User: The target is an HIT family protein from Ferrovibrio sp.

Target sequence: MTGLPHDDGCIFCKIVKGEALSFKVYEDDLSFAIMDINPFNHGHTLVLSKGHYTNLHEANEDAVAAVARTAKKIAAAVVDAVPNDGVNIVQANGPGAAQSVQHYHLHILPRRLGDNAKLNWSLTPGDHEIIAKQAADIRARL

Starting minibinder sequence: SREAEIRRRVLEYVRRSLRAYGVEPRPEMRIERDGNIYHVFVYDKEGNYYEATVRVRLDGDEILPFPIIFKKGSQ

Computed backbone of the complex, before any changes:
Amino acid sequence: MTGLPHDDGCIFCKIVKGEALSFKVYEDDLSFAIMDINPFNHGHTLVLSKGHYTNLHEANEDAVAAVARTAKKIAAAVVDAVPNDGVNIVQANGPGAAQSVQHYHLHILPRRLGDNAKLNWSLTPGDHEIIAKQAADIRARL
Amino acid sequence: SREAEIRRRVLEYVRRSLRAYGVEPRPEMRIERDGNIYHVFVYDKEGNYYEATVRVRLDGDEILPFPIIFKKGSQ
């Protein structure tokens, strides 16, 4: 809270400060978990960084680690609390990924076989030469 | 009228939403419209003041789920 980045116009920042109501599930020094009030499936939960970072690329490593650690804890509680056949951990970073709130967070999405959530994709055979080149290109940028 | 009915449904939705958060609203609510967004202002029984923003899909008179509720202060 003290010393963390903040944006007065951000709805998630307002929630973290108690200026907007939420269904809070968990809070620690660097992370904040709330129910998504427009859920895709029952139990849809959000884990936010307390500090304001637009996305993964701007978030410092302590914020990313805290959100990941909290996501593990909350996901375990969610799958115990609601009927499910599995859970997705989903994070949208940027417009191509449909990020709607510009504050670093991830979704915990309980799933049921046959639900209408649009996260399943078809597997296709990979081109091993392209994949090898992509792997080398990625390694070169680390 | 259609507007009056939408406003009535918005107010009831805000009342239910506040109760879901554990907040008991006073019966007096002020409502203002800005396009398809309604702003509802209300005190709870303890004197806390809230603003709820409710988005409505006007083509089907459909209130979009769960208003955003800001805590504005207390008396």
């Amino acid at each position: 809270m003290t010393g963390l980045p903040h944006d007065d116009g951000c709805i998630f920042c307002k929630i973290v400060k108690g200026e907007a109501l939420s269904f809070k599930v968990y809070e620690d020094d660097l992370s904040f978990a709330i129910m998504d009030i427009n859920p895709f499936n029952h139990g849809h939960t959000l884990v936010l960084s307390k500090g304001h970072y637009t996305n993964l690329h701007e978030a410092n490593e302590d914020a990313v680690a805290a959100v990941a650690r909290t996501a593990k804890k909350i996901a375990a509680a969610v799958v115990d609390a609601v009927p499910n056949d599995g859970v997705n951990i989903v994070q949208a970073n940027g417009p191509g990924a449909a990020q709607s709130v510009q504050h670093y967070h991830l979704h915990i999405l309980p799933r049921r076989l046959g639900d209408n959530a649009k996260l399943n994709w078809s597997l296709t055979p990979g081109d091993h030469e392209i994949i090898a080149k992509q792997a080398a290109d990625i390694r070169a940028r680390l | 009228s259609r507007e009056a009915e939408i406003r009535r449904r918005v107010l009831e939705y805000v009342r239910r939403s506040l109760r879901a958060y554990g907040v008991e609203p006073r019966p007096e609510m002020r409502i203002e419209r800005d396009g398809n967004i309604y702003h509802v202002f209300v005190y709870d029984k303890e004197g806390n003041y809230y603003e709820a923003t409710v988005r409505v899909r006007l083509d089907g008179d459909e209130i979009l789920p769960f208003p955003i509720i800001f805590k504005k202060g207390s008396q």

Advisor: All the structures and binding effects discussed here are predicted by computer rather than measured in a laboratory.

User: What does Ala4Leu do? This alanine, in the binder's first helix, has no steady contact with the target.

Advisor: It brings a predicted gain, and the mutant becomes the running best. Leu4 makes no lasting contact either, so the interface does not explain the result. Leucine may help the binder's own helix pack, but that is a guess.

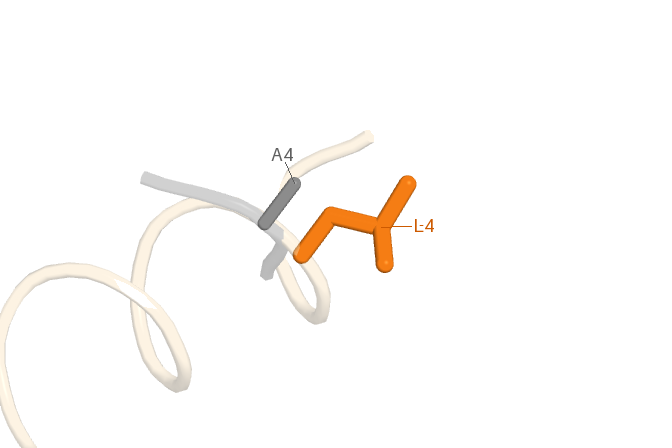
Ala4Leu, with the old side chain gray and the new one orange; target residues, blue in these close-ups, are too distant to appear here. These views use one predicted model apiece and draw its polar contacts as dashes; the discussion ignores those that don't recur across predictions.

User: What about Phe70Lys, in the binder's fourth strand? The ring rests against the target's Ile11, Lys14 and Ala20.

Advisor: The predicted loss is large, and the mutant has no reliable docking position. Those target residues offer a nonpolar surface, including the hydrocarbon stem of Lys14. A lysine probably covers it poorly while bringing a second positive charge close by.

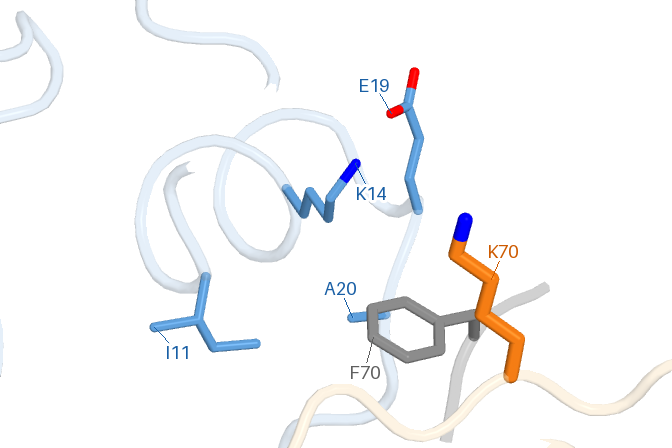
Phe70Lys beside the target's Ile11, Lys14, Glu19 and Ala20.

User: Tyr21, in the binder's first helix, lies against the target's Leu21, Ser22 and Phe23. How does Tyr21Phe fare?

Advisor: It is predicted to bind more weakly than the running best. Phe21 touches the same three residues, so the contacts leave the loss unexplained. The hydroxyl may contribute something in this arrangement, though it has no evident hydrogen bond to the target.

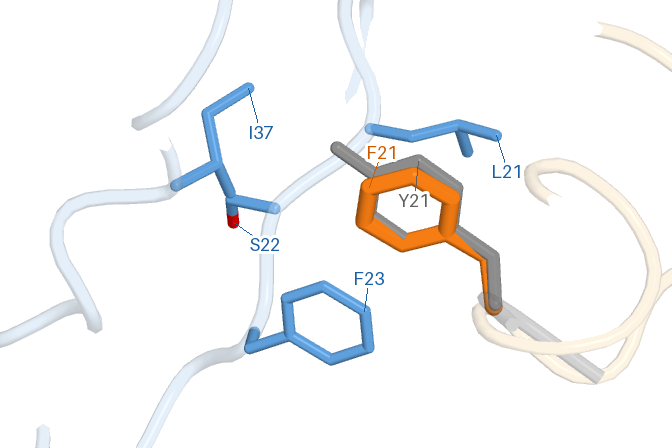
Tyr21Phe with the target's Leu21, Ser22, Phe23 and Ile37.

User: Suppose Tyr21Gln comes together with Phe70Leu. The old rings cover the target's Leu21 to Phe23 and its Ile11, Lys14 and Ala20, respectively.

Advisor: That mutant underperforms badly in silico and cannot be placed on the target with confidence. Glutamine is polar and leucine is smaller than phenylalanine, so both patches plausibly lose nonpolar cover. The share of each replacement is unknown.

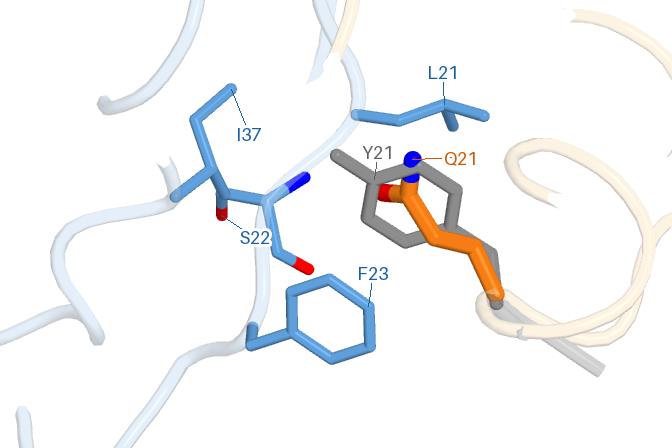
Tyr21Gln, one replacement of the pair, near the target's Leu21, Ser22, Phe23 and Ile37.

User: And Ile69Pro? This residue in the binder's fourth strand touches the target's Leu21, and their backbones share a hydrogen bond.

Advisor: The result is a large predicted loss, with no dependable model of the complex. Proline has no amide hydrogen to donate and restricts the backbone's shape, so it likely disrupts the strand where it pairs with the target.

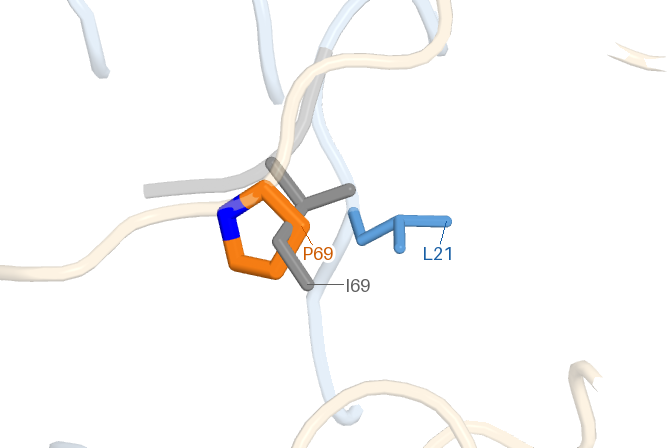
Ile69Pro next to the target's Leu21.

User: What happens with Phe66Pro plus Phe70Asn in that strand? In the running best, Phe66 touches the target's Ile37 and hydrogen-bonds through the backbone to Asn38, while Phe70 meets Ile11, Lys14 and Ala20.

Advisor: The pair is predicted to bind far more weakly, and its placement is uncertain. Proline could distort the strand, and small, polar asparagine seems a poor match for a nonpolar patch. Either could be responsible.

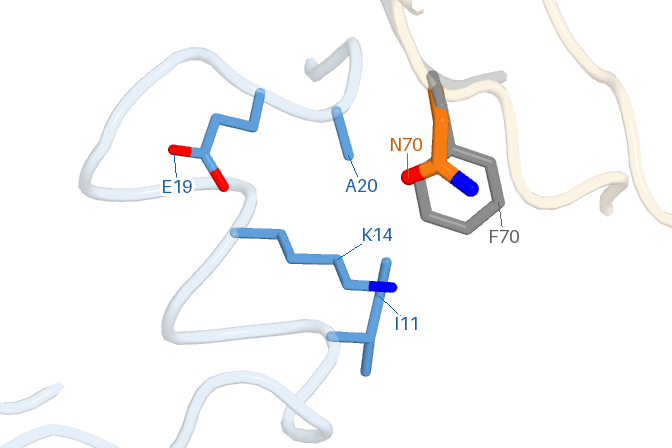
Phe70Asn, from this pair, with the target's Ile11, Lys14, Glu19 and Ala20.

User: How about Ala20Tyr with Tyr21Lys in the binder's helix? Ala20 now only grazes the target's Phe23, and Tyr21 spans Leu21 to Phe23.

Advisor: Together they give a large predicted loss, and no trustworthy binding arrangement emerges. A tyrosine may crowd the space that alanine occupies, while lysine puts a charge against a mostly nonpolar surface. This mutant cannot separate the two effects.

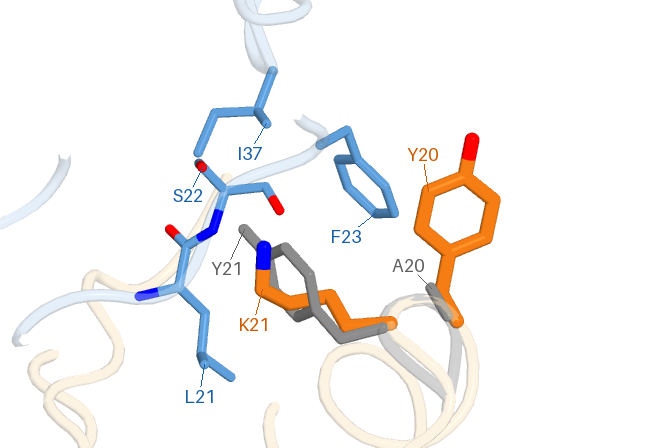
Tyr21Lys and Ala20Tyr, overlaid on the earlier design's pose, near the target's Leu21, Ser22, Phe23 and Ile37.

User: What does Phe66Trp do to the binder residue that touches the target's Ile37 and bonds to Asn38?

Advisor: It underperforms the running best in silico. Trp66 still touches Ile37, but the backbone hydrogen bond to Asn38 is gone. The larger ring may nudge the strand out of the geometry that bond needs.

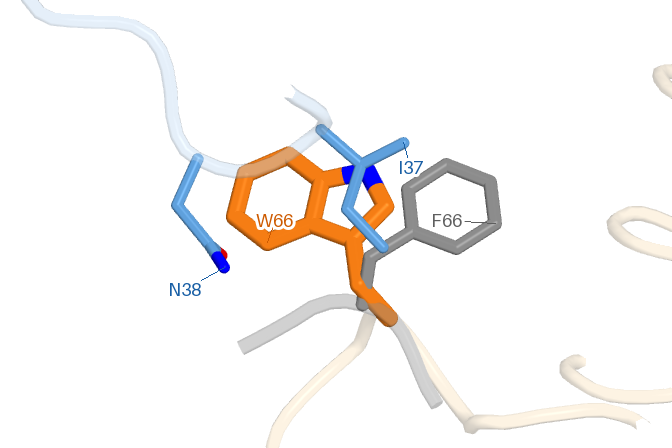
Phe66Trp beside the target's Ile37 and Asn38.

User: And Tyr21Trp, where the binder's tyrosine sits on the target's Leu21, Ser22 and Phe23?

Advisor: Binding is predicted to be much weaker, with no convincing docked structure. Being aromatic is apparently not enough here. Tryptophan's fused rings may be too wide for a space that accepts the single ring of tyrosine or phenylalanine.

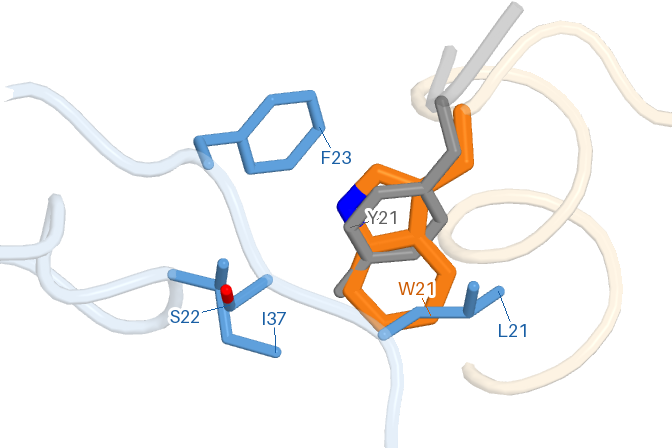
Tyr21Trp with the target's Leu21, Ser22, Phe23 and Ile37.

User: Another mutant combines Tyr21Leu, at that same target patch, with Lys45Glu, in a binder loop that makes no steady target contact. What is the outcome?

Advisor: It falls far behind the running best in silico, and its position on the target is unresolved. Leucine is nonpolar but lacks a flat ring, which may matter beside the target's Phe23. The charge reversal could also contribute, since neither replacement appears alone.

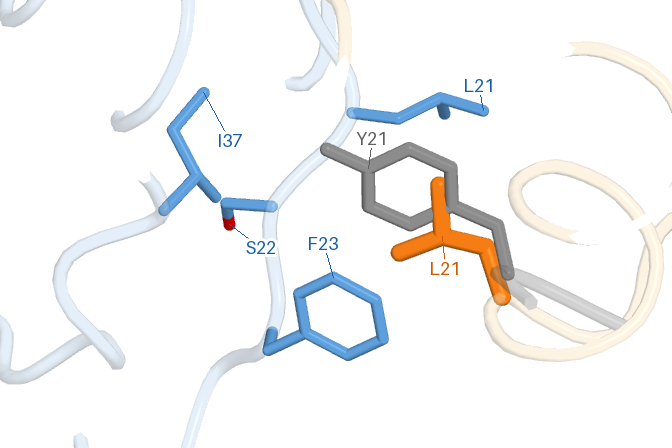
Tyr21Leu, one of the two replacements, near the target's Leu21, Ser22, Phe23 and Ile37.

User: What about Tyr21Ile with Lys71His? Besides the tyrosine's contacts with the target's Leu21 to Phe23, this involves a fourth-strand lysine whose backbone bonds to the target's Glu19.

Advisor: The predicted loss is large, and there is no reliable complex to inspect. Histidine can in principle make the same backbone bond, so suspicion falls more on the short, branched isoleucine replacing a ring. An effect of Lys71His cannot be excluded, though.

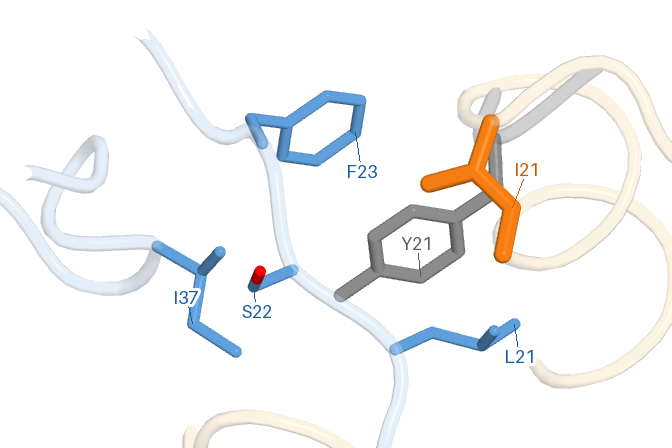
Tyr21Ile, superimposed on the earlier design's pose, with the target's Leu21, Ser22, Phe23 and Ile37.

User: How do Leu18Pro and Ala20Val fare together? These binder helix residues lightly brush the target's Leu21 and Phe23, respectively.

Advisor: The mutant is predicted to bind much more weakly and has no credible placement. Proline tends to break helices, and valine suits them less well than alanine. Either might disturb the turn that presents the binder's Tyr21, which would explain a big effect from such light contacts.

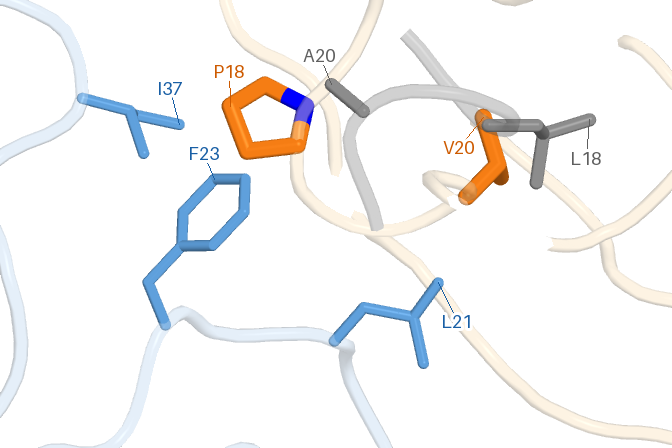
Leu18Pro and Ala20Val, laid onto the earlier design's pose, near the target's Leu21, Phe23 and Ile37.

User: Pro65, in the binder's fourth strand, rests on the target's Asn38. What does Pro65Leu do?

Advisor: It is predicted to bind more tightly, so it joins Ala4Leu in the running best. Leu65 has no steady target contact, and the binder's Phe66 also stops touching the target's Ile37. The contacts therefore do not account for the gain. Removing a proline may let the strand take a more favorable shape.

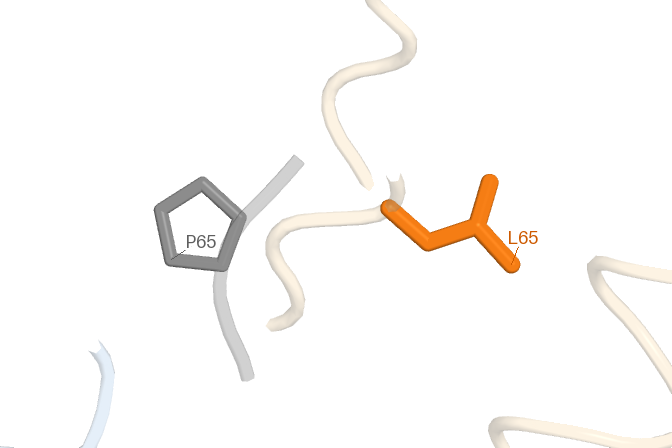
Pro65Leu, with the old binder laid onto the new pose and no target residue near enough to draw.

User: And Pro67Phe, two positions along? That proline makes only slight contact with the target's Ile37.

Advisor: This one is a predicted loss. Phe67 hardly reaches Ile37 either, so the extra bulk adds little packing. The proline's rigidity may be useful at this point in the strand, although the contacts do not settle it.

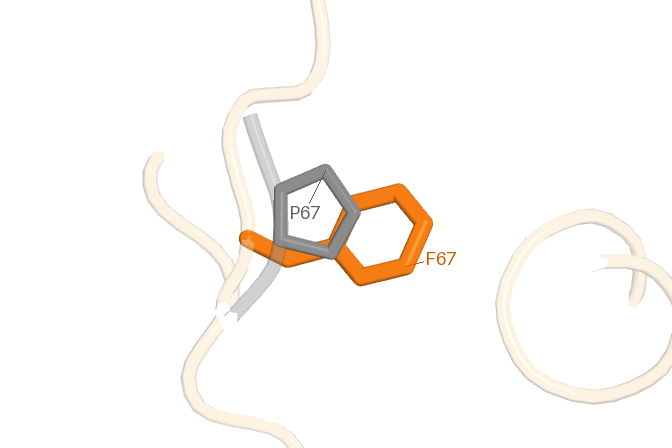
Pro67Phe, with no target residue close enough to be shown.

User: With Leu65 in place, what does Tyr21Phe do? The binder's tyrosine still touches the target's Leu21, Ser22 and Phe23.

Advisor: It underperforms in silico, as it does without Leu65. Phe21 keeps all three contacts, so any advantage of the hydroxyl remains unexplained.

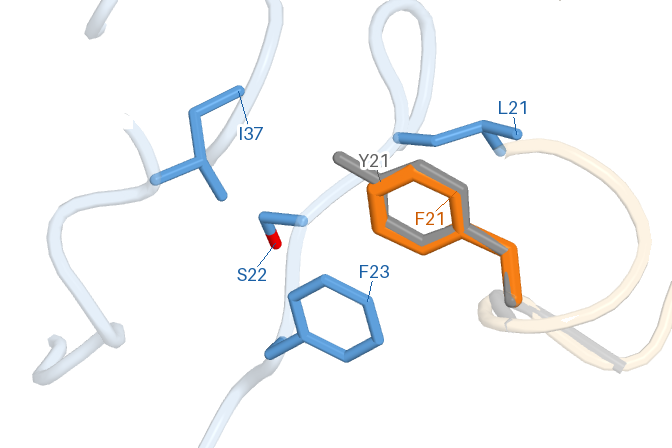
Tyr21Phe in the Leu65 binder, beside the target's Leu21, Ser22, Phe23 and Ile37.

User: What if Tyr21Phe, at that same patch, is paired with Tyr49Leu? Tyr49 is in the binder's third strand and has no steady target contact.

Advisor: The pair outperforms the running best in silico, and both replacements are kept. Phe21 retains its three contacts and Leu49 makes no steady ones, but the binder shifts on the target. Its Pro67 now packs against the target's Ile37 and Asn38, with a backbone hydrogen bond to Asn38. Its Ile69 gives up both the bond and the packing with the target's Leu21, and its Phe70 leaves Ile11.

Since Tyr21Phe alone is a predicted loss, Tyr49Leu makes the difference when Phe21 is present, perhaps by changing how the binder's own side chains fit together. Whether it would help alongside Tyr21 is unknown.

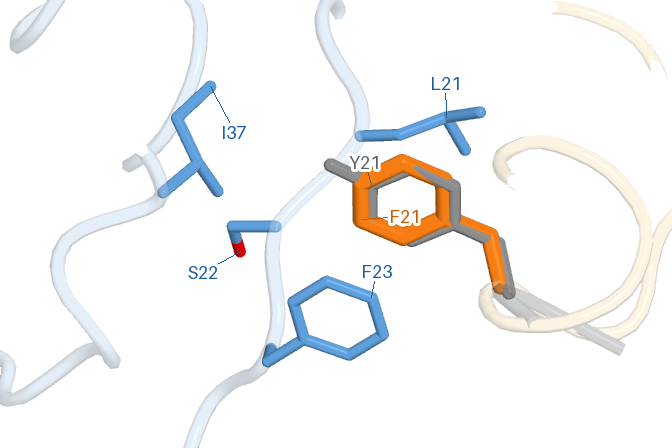
Tyr21Phe, from the pair with Tyr49Leu, near the target's Leu21, Ser22, Phe23 and Ile37.

User: Which design is best overall?

Advisor: It is the one carrying Ala4Leu, Tyr21Phe, Tyr49Leu and Pro65Leu, with a large predicted gain over the start and a confidently modelled interface.

Final sequence: SRELEIRRRVLEYVRRSLRAFGVEPRPEMRIERDGNIYHVFVYDKEGNLYEATVRVRLDGDEILLFPIIFKKGSQ

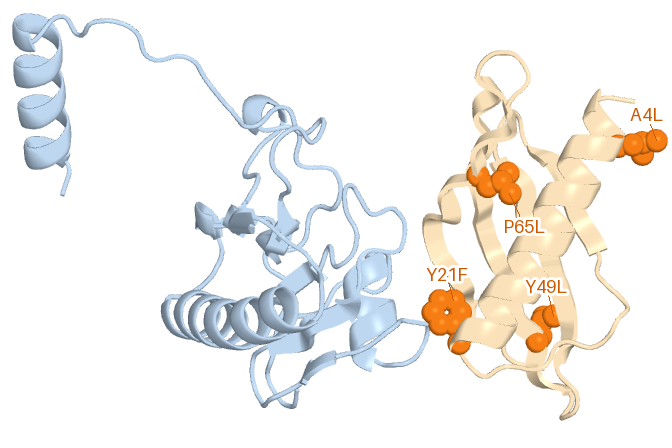
The whole final complex, with the target pale blue, the binder pale orange and the side chains that differ from the start as orange spheres.

User: So what does this target want from a binder?

Advisor: The predictions favor a strand that pairs backbone to backbone with the target's loop at Glu19 and Leu21. The binder's Lys71 and Ile69 supply those bonds at the start, and Lys72 and Phe70 do so in the final design, as though the strand slides by one residue.

Nonpolar side chains suit the surface around that pairing. In the final design, the binder's Ile69 covers the target's Ile11 and Ala20, Phe70 meets Leu21 and Ile37, Tyr50 also touches Leu21, and Lys71 lies against Lys14. The binder's Phe66 and Pro67 hold the target's Asn38, with Pro67 also reaching Ile37.

On the binder's helix, the predictions favor a small alanine at 20 and a single aromatic ring at 21, facing the target's Leu21 to Phe23. Tyrosine does better there except in the mutant that also carries Leu49. Leucines at binder positions 4, 49 and 65 accompany the predicted gains without steady target contact, so positions outside the interface deserve attention too.

The predictions argue against lysine at binder position 70, tryptophan at 21 or 66, phenylalanine at 67 and proline at 69. Nonaromatic residues at 21, leucine or asparagine at 70 and proline at 18 or 66 also look unfavorable, though that evidence comes only from paired replacements.